# Nanobody variants against the B12-binding domain of DSY3155

The target is the B12-binding domain of corrinoid protein DSY3155 from Desulfitobacterium hafniense: KGKIVLGTVEGDIHDIGKNITGAMFTAAGYKVIDLGTDIKAEGFVAKAQEVGADIIGASALLTTTMIKQKELIEYLKEKNLRDSYKVLVGGGPTSQVWADEIGADGWAETADDAVELANKILGK

The starting binder is a 124-residue nanobody (VHH): DVQLVESGGGLVQAGGSLRLSCAASGFTVYDYLMYWGRQAPGKGREWVSGIRANSDPAAYASSVKGRFTISRDNAKNTLYLQMNNLKPEDTALYYCARVSLEPIDDERVRVLHWGQGTQVTVSS

The target site includes a largely nonpolar helical face from Ile16 to Ala27, the preceding loop residue Asp15, and a strand from Lys31 to Asp34. Numbering is sequential along each chain and follows no antibody scheme.

All structures and binding changes are computed, and none is confirmed by measurement. Each variant is built on the best design so far, the incumbent, and its mutations are kept only where stated.

## 1. Positions 52, 107 and 110

With glutamate in place of Arg52, aspartate in place of Glu107 and isoleucine in place of Arg110, predicted binding comes out far stronger than for the start, which has no reliably modelled binding mode.

In CDR3, Ile110 lies against target Gly22, Thr26, Val32 and Asp34 and pairs its backbone with Val32. Asp107 touches target Ile33 and forms a salt bridge with Lys47, although near Glu50. In CDR2, Glu52 meets target Ile16, close to the similarly charged Asp15. No mutation earns individual credit, and all three enter the new incumbent.

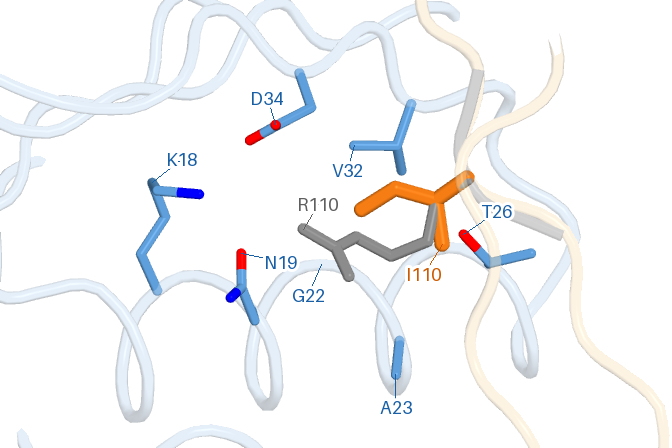
Isoleucine (orange) in place of Arg110 (gray), with target residues including Gly22, Thr26 and Val32 in blue. Throughout, dashed lines are the polar contacts of just the one model drawn; the text follows the consensus of the predictions, so the two can differ.

## 2. Position 52

If tyrosine is put in place of Glu52, the nanobody is predicted to bind worse. Tyr52 keeps contact with target Ile16 and adds hydrogen bonds to Asp15 and Asn19. However, binder Tyr35 and Ala59 lose their packing, suggesting that accommodating the ring costs more than those bonds return.

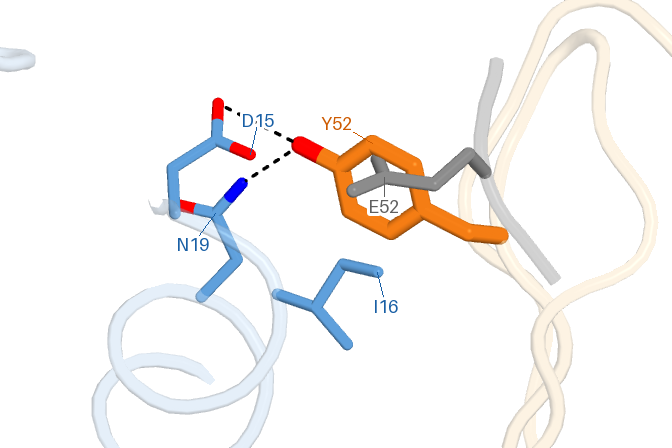
Tyrosine in place of Glu52, with target Asp15, Ile16 and Asn19.

## 3. Position 107

In the variant with tyrosine in place of Asp107, predicted recognition is poorer. The ring spreads over target Ile33, Lys47, Glu50 and Val51 and hydrogen-bonds to Glu50, but the salt bridge to Lys47 disappears. That charge pair may matter more than broader coverage.

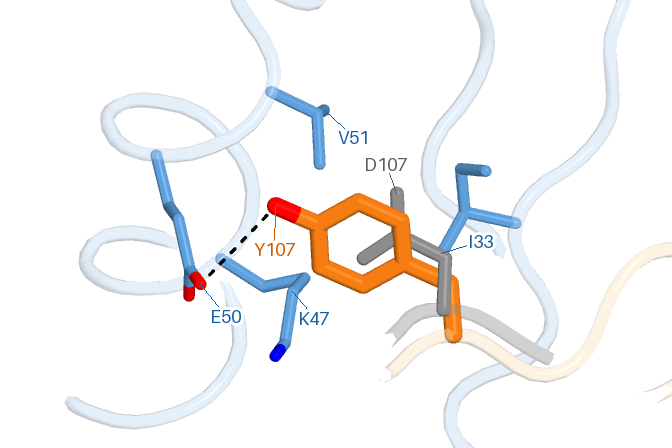
Tyrosine in place of Asp107, with target Ile33, Lys47, Glu50 and Val51.

## 4. Position 52

After arginine returns in place of Glu52, computed affinity roughly matches the incumbent's. A salt bridge replaces the like-charge approach to target Asp15, perhaps offset by lost packing on target Ile20 and Met24. Glu52 therefore probably did not drive the gain in variant 1.

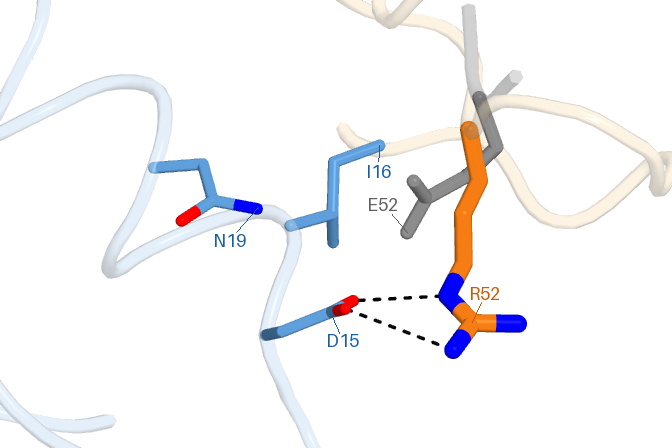
Arginine in place of Glu52, with target Asp15, Ile16 and Asn19.

## 5. Position 109

With methionine in place of Val109 in CDR3, modelled binding comes out weaker. Both residues rest on target Lys31, so the longer chain finds no new partner, while binder Leu33, Tyr35 and Ala59 lose helix contacts. The β-branched valine may better support an extended backbone beside the target strand.

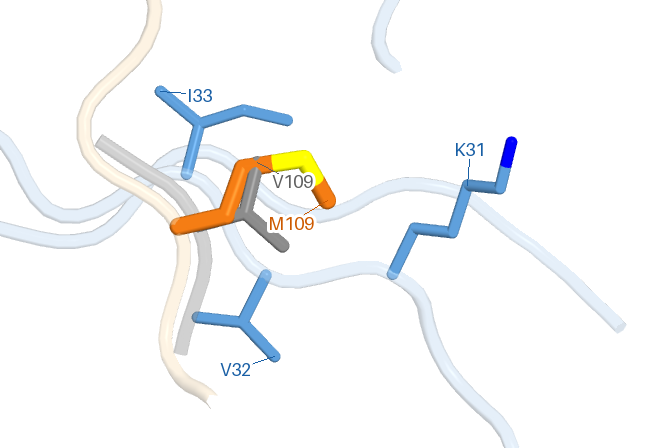
Methionine in place of Val109, with target Lys31, Val32 and Ile33.

## 6. Position 35

If leucine is put in place of Tyr35 in CDR1, the nanobody is expected to bind better. Tyrosine lies against target Met24, whereas leucine only grazes Ala23, and binder Leu33 loses contact with target Ile20. These sparser contacts do not explain the gain. Leu35 is carried forward.

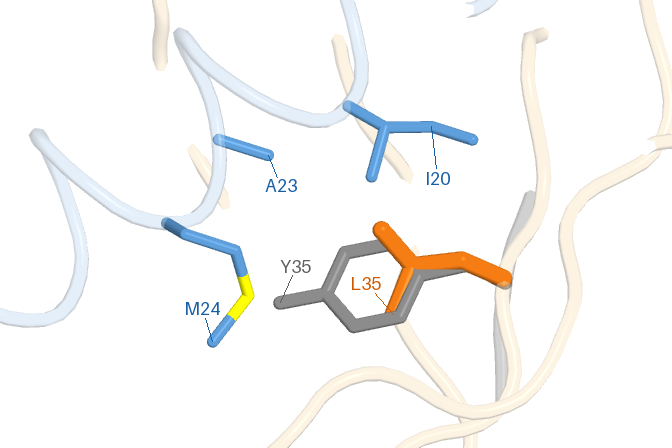
Leucine in place of Tyr35, with target Ile20, Ala23 and Met24.

## 7. Positions 107, 109 and 110

In the variant with tryptophan in place of Asp107, phenylalanine in place of Val109 and serine in place of Ile110, predicted recognition is far poorer. Trp107 cannot keep the salt bridge to target Lys47, while Phe109 still touches target Lys31. Ser110 gains a hydrogen bond to target Thr26 but loses the backbone bond to Val32 and packing on Gly22 and Asp34. A loosened grip on the strand plausibly contributes.

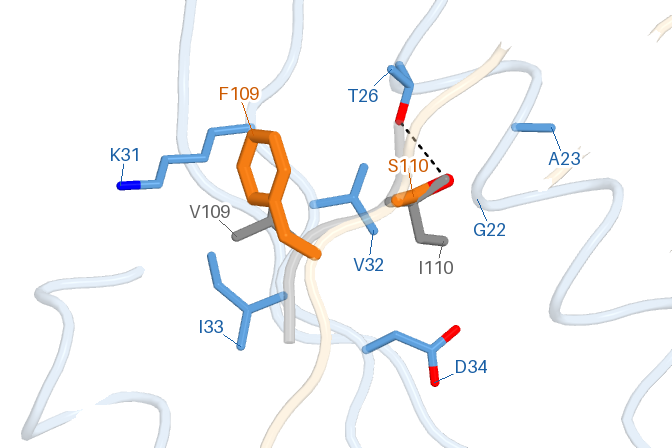
Serine in place of Ile110 and phenylalanine in place of Val109, with target Thr26, Lys31 and Val32.

## 8. Positions 52, 99 and 112

After tryptophan goes in place of Glu52, isoleucine in place of Val99 and asparagine in place of Leu112, computed affinity falls sharply. Trp52 covers target Asp15 and Ile16 without glutamate's hydrogen bond to the Ile16 backbone. In CDR3, Ile99 stays on target Ala23, while Asn112 gives up target Ala27 and bonds to the Ala23 backbone. Both the bulky ring and an amide on a nonpolar surface could be costly.

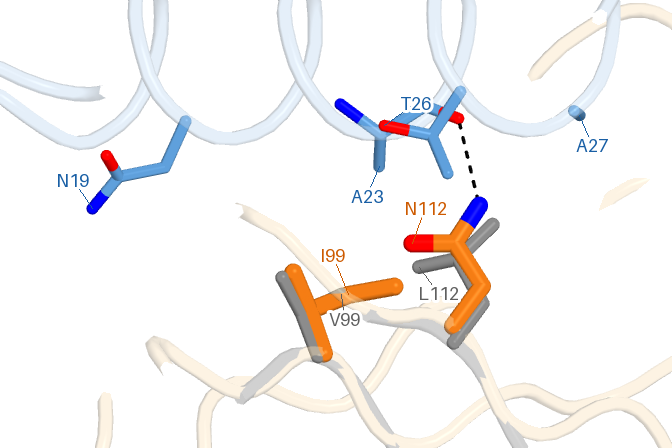
Asparagine in place of Leu112 and isoleucine in place of Val99, with target Ala23, Thr26 and Ala27.

## 9. Positions 59, 99 and 108

With tryptophan in place of Ala59, lysine in place of Val99 and tyrosine in place of Arg108, predicted binding comes out far weaker. Position 59 shifts from target Ile16 to Ile20, and position 99 leaves target Ala23 to hydrogen-bond with Asn19. Tyr108 retains the backbone bond to target Asp34 but forfeits the salt bridge. The individual costs are unresolved.

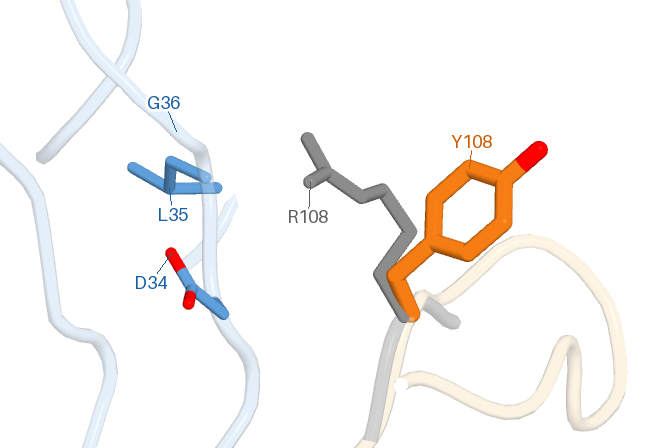
Tyrosine in place of Arg108, with target Asp34, Leu35 and Gly36.

## 10. Positions 101, 106 and 112

If CDR3 carries tyrosine in place of Leu101, tryptophan in place of Asp106 and phenylalanine in place of Leu112, the nanobody is predicted to bind much worse. Tyr101 and Phe112 keep the leucines' partners, and Tyr101 adds a hydrogen bond to target Asn19. Trp106 loses a marginal contact with target Lys47. The backbone bond between binder Ile110 and target Val32 also breaks, suggesting that the combined bulk displaces the loop.

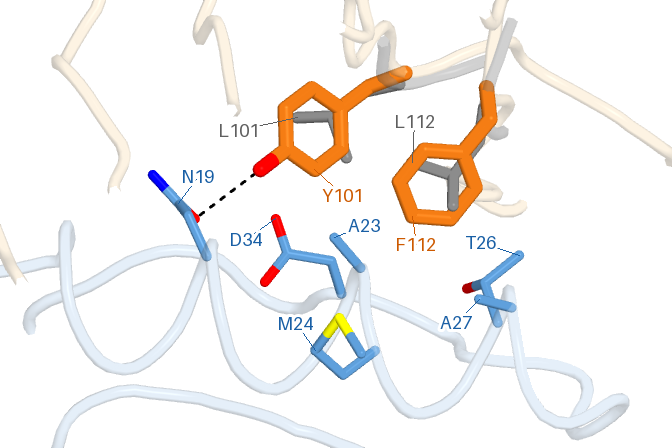
Phenylalanine in place of Leu112 and tyrosine in place of Leu101, with target Asn19, Ala23, Ala27 and Asp34.

## 11. Position 52

In the variant with phenylalanine in place of Glu52, modelled recognition is poorer. The ring removes the like charge near target Asp15 and still touches Ile16, but loses the hydrogen bond to its backbone. Together with variant 2, this suggests that aromatics fit poorly here.

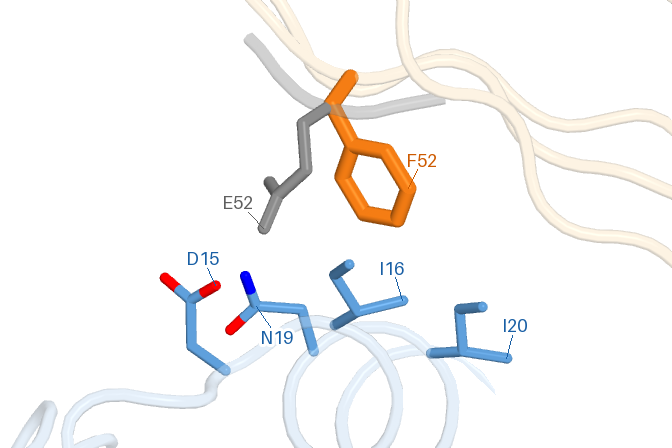
Phenylalanine in place of Glu52, with target Asp15, Ile16, Asn19 and Ile20.

## 12. Positions 33, 51 and 108

After asparagine goes in place of Leu33, tyrosine in place of Ile51 and threonine in place of Arg108, the binder shows a predicted loss in affinity. In CDR1, packing on target Asn19 dwindles to a light touch, while position 51 in CDR2 makes no lasting contact either way. Thr108 keeps the backbone bond to target Asp34 without the salt bridge, a possible cause shared with variant 9.

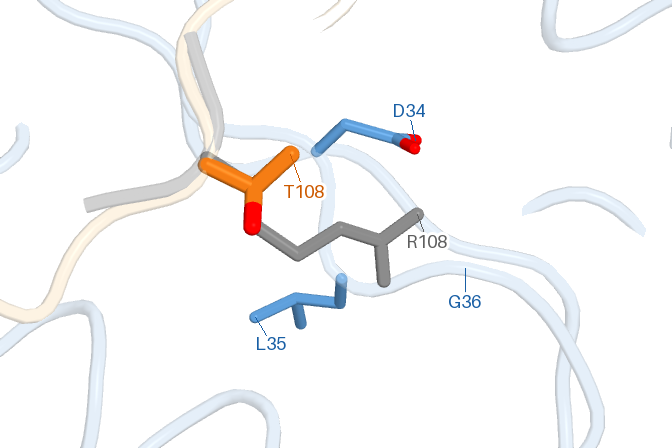
Threonine in place of Arg108, with target Asp34, Leu35 and Gly36.

## 13. Position 59

With phenylalanine in place of Ala59 in CDR2, computed binding comes out about equal to the incumbent's. The ring reaches target Ile20 as well as Ile16, but binder Glu52 and Val109 lose packing, which may cancel the benefit.

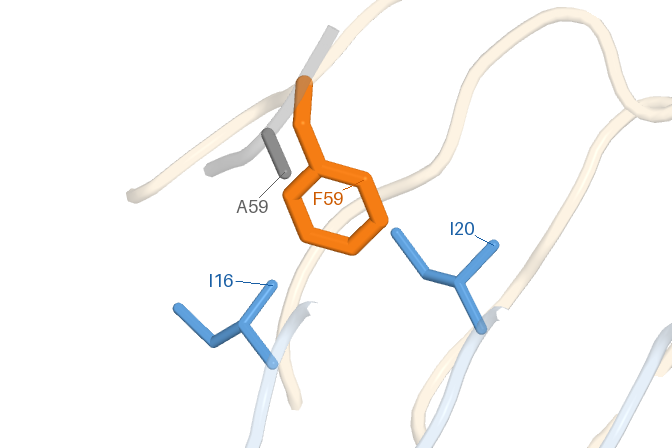
Phenylalanine in place of Ala59, with target Ile16 and Ile20.

## 14. Positions 52, 103 and 110

If lysine is put in place of Glu52, aspartate in place of Pro103 and phenylalanine in place of Ile110, the nanobody is predicted to bind better. Lys52 trades contact with target Ile16 for a salt bridge to Asp15. Phe110 preserves isoleucine's contacts and also reaches target Leu6 and Asn19. Position 103 in CDR3 has no stable target partner before or after. All three mutations are carried forward.

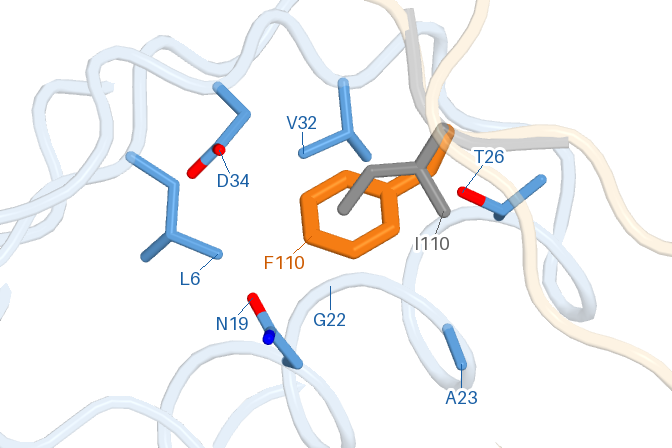
Phenylalanine in place of Ile110, with target Leu6, Asn19, Gly22 and Val32.

## 15. Position 110

In the variant with isoleucine back in place of Phe110, predicted recognition is poorer. The backbone bond to target Val32 persists, but packing on Leu6 and Asn19 is lost. This isolated reversal supports a contribution from Phe110 to the preceding gain.

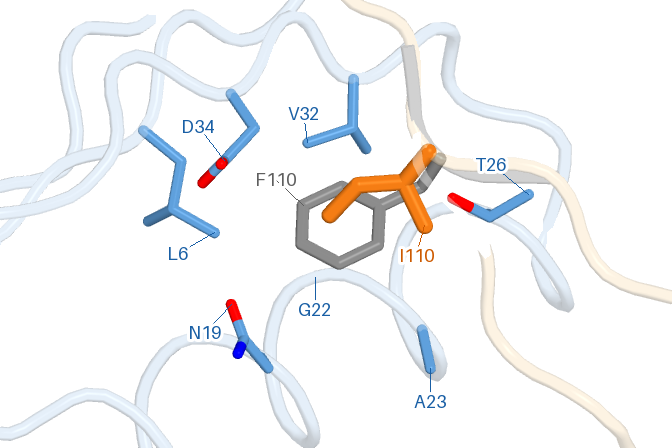
Isoleucine in place of Phe110, with target Leu6, Asn19, Gly22 and Val32.

## 16. Positions 35, 52 and 110

After tyrosine returns in place of Leu35, glutamate in place of Lys52 and isoleucine in place of Phe110, computed affinity drops steeply. Tyr35 adds contact with target Met24, but the salt bridge to target Asp15 disappears, and position 110 again loses target Leu6 and Asn19. The loss exceeds that in variant 15, implicating position 35, position 52 or both.

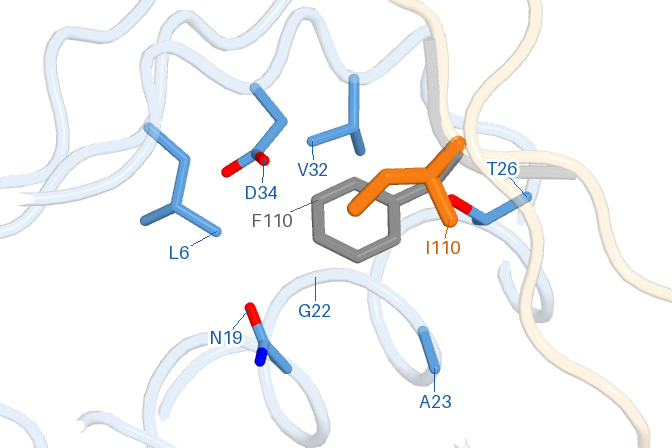
Isoleucine in place of Phe110, with target Leu6, Asn19, Thr26 and Val32.

## 17. Position 110

With threonine in place of Phe110, predicted binding comes out about equal to the incumbent's. Thr110 retains only the packing and backbone bond with target Val32. New contacts from binder Leu33 and Lys52 to target Ile16, and from binder Trp47 to target Ala111, may compensate. Size alone therefore cannot explain the preferences at this position.

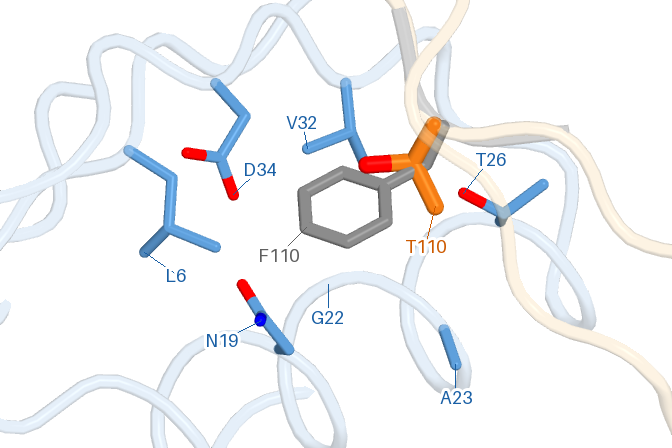
Threonine in place of Phe110, with target Gly22, Thr26, Val32 and Asp34.

## The final design and the target's preferences

Variant 14 is the best overall, with a confidently modelled interface and far stronger predicted binding than the start. It carries Leu35, Lys52, Asp103, Asp107 and Phe110: DVQLVESGGGLVQAGGSLRLSCAASGFTVYDYLMLWGRQAPGKGREWVSGIKANSDPAAYASSVKGRFTISRDNAKNTLYLQMNNLKPEDTALYYCARVSLEDIDDDRVFVLHWGQGTQVTVSS

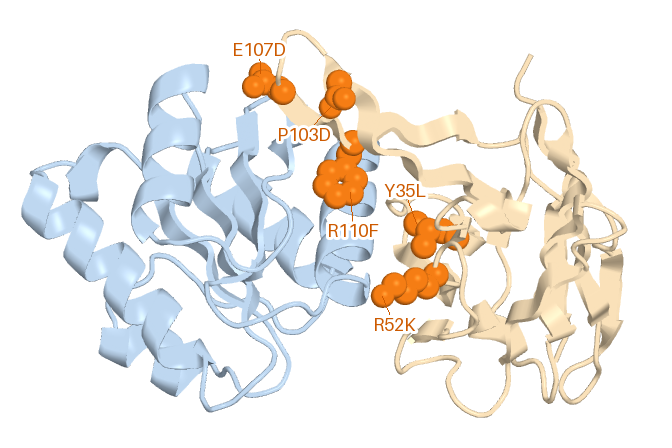
The final complex, with the target pale blue, the binder pale orange and side chains that differ from the start as orange spheres.

The predictions favor a CDR3 whose backbone pairs with target Asp34 and Val32 through positions 108 and 110. Around this pairing, they favor aspartate at 107 facing target Lys47, valine at 109 and, on evidence from combined mutations only, arginine at 108. At 110, phenylalanine outperforms isoleucine, although threonine does about as well as phenylalanine.

Against the target helix, they favor leucine over tyrosine at 35, within a nonpolar surface that includes binder Leu33, Val99 and Leu112 and the framework residues Trp47 and Trp114. Position 52 suits a flexible, charged side chain, although a salt bridge to target Asp15 does not guarantee a gain.

The predictions argue against aromatics at 52 or 107, methionine at 109, and several bulky CDR3 mutations at once. Added contacts are a poor guide when they come at the expense of existing packing, charge pairs or backbone hydrogen bonds.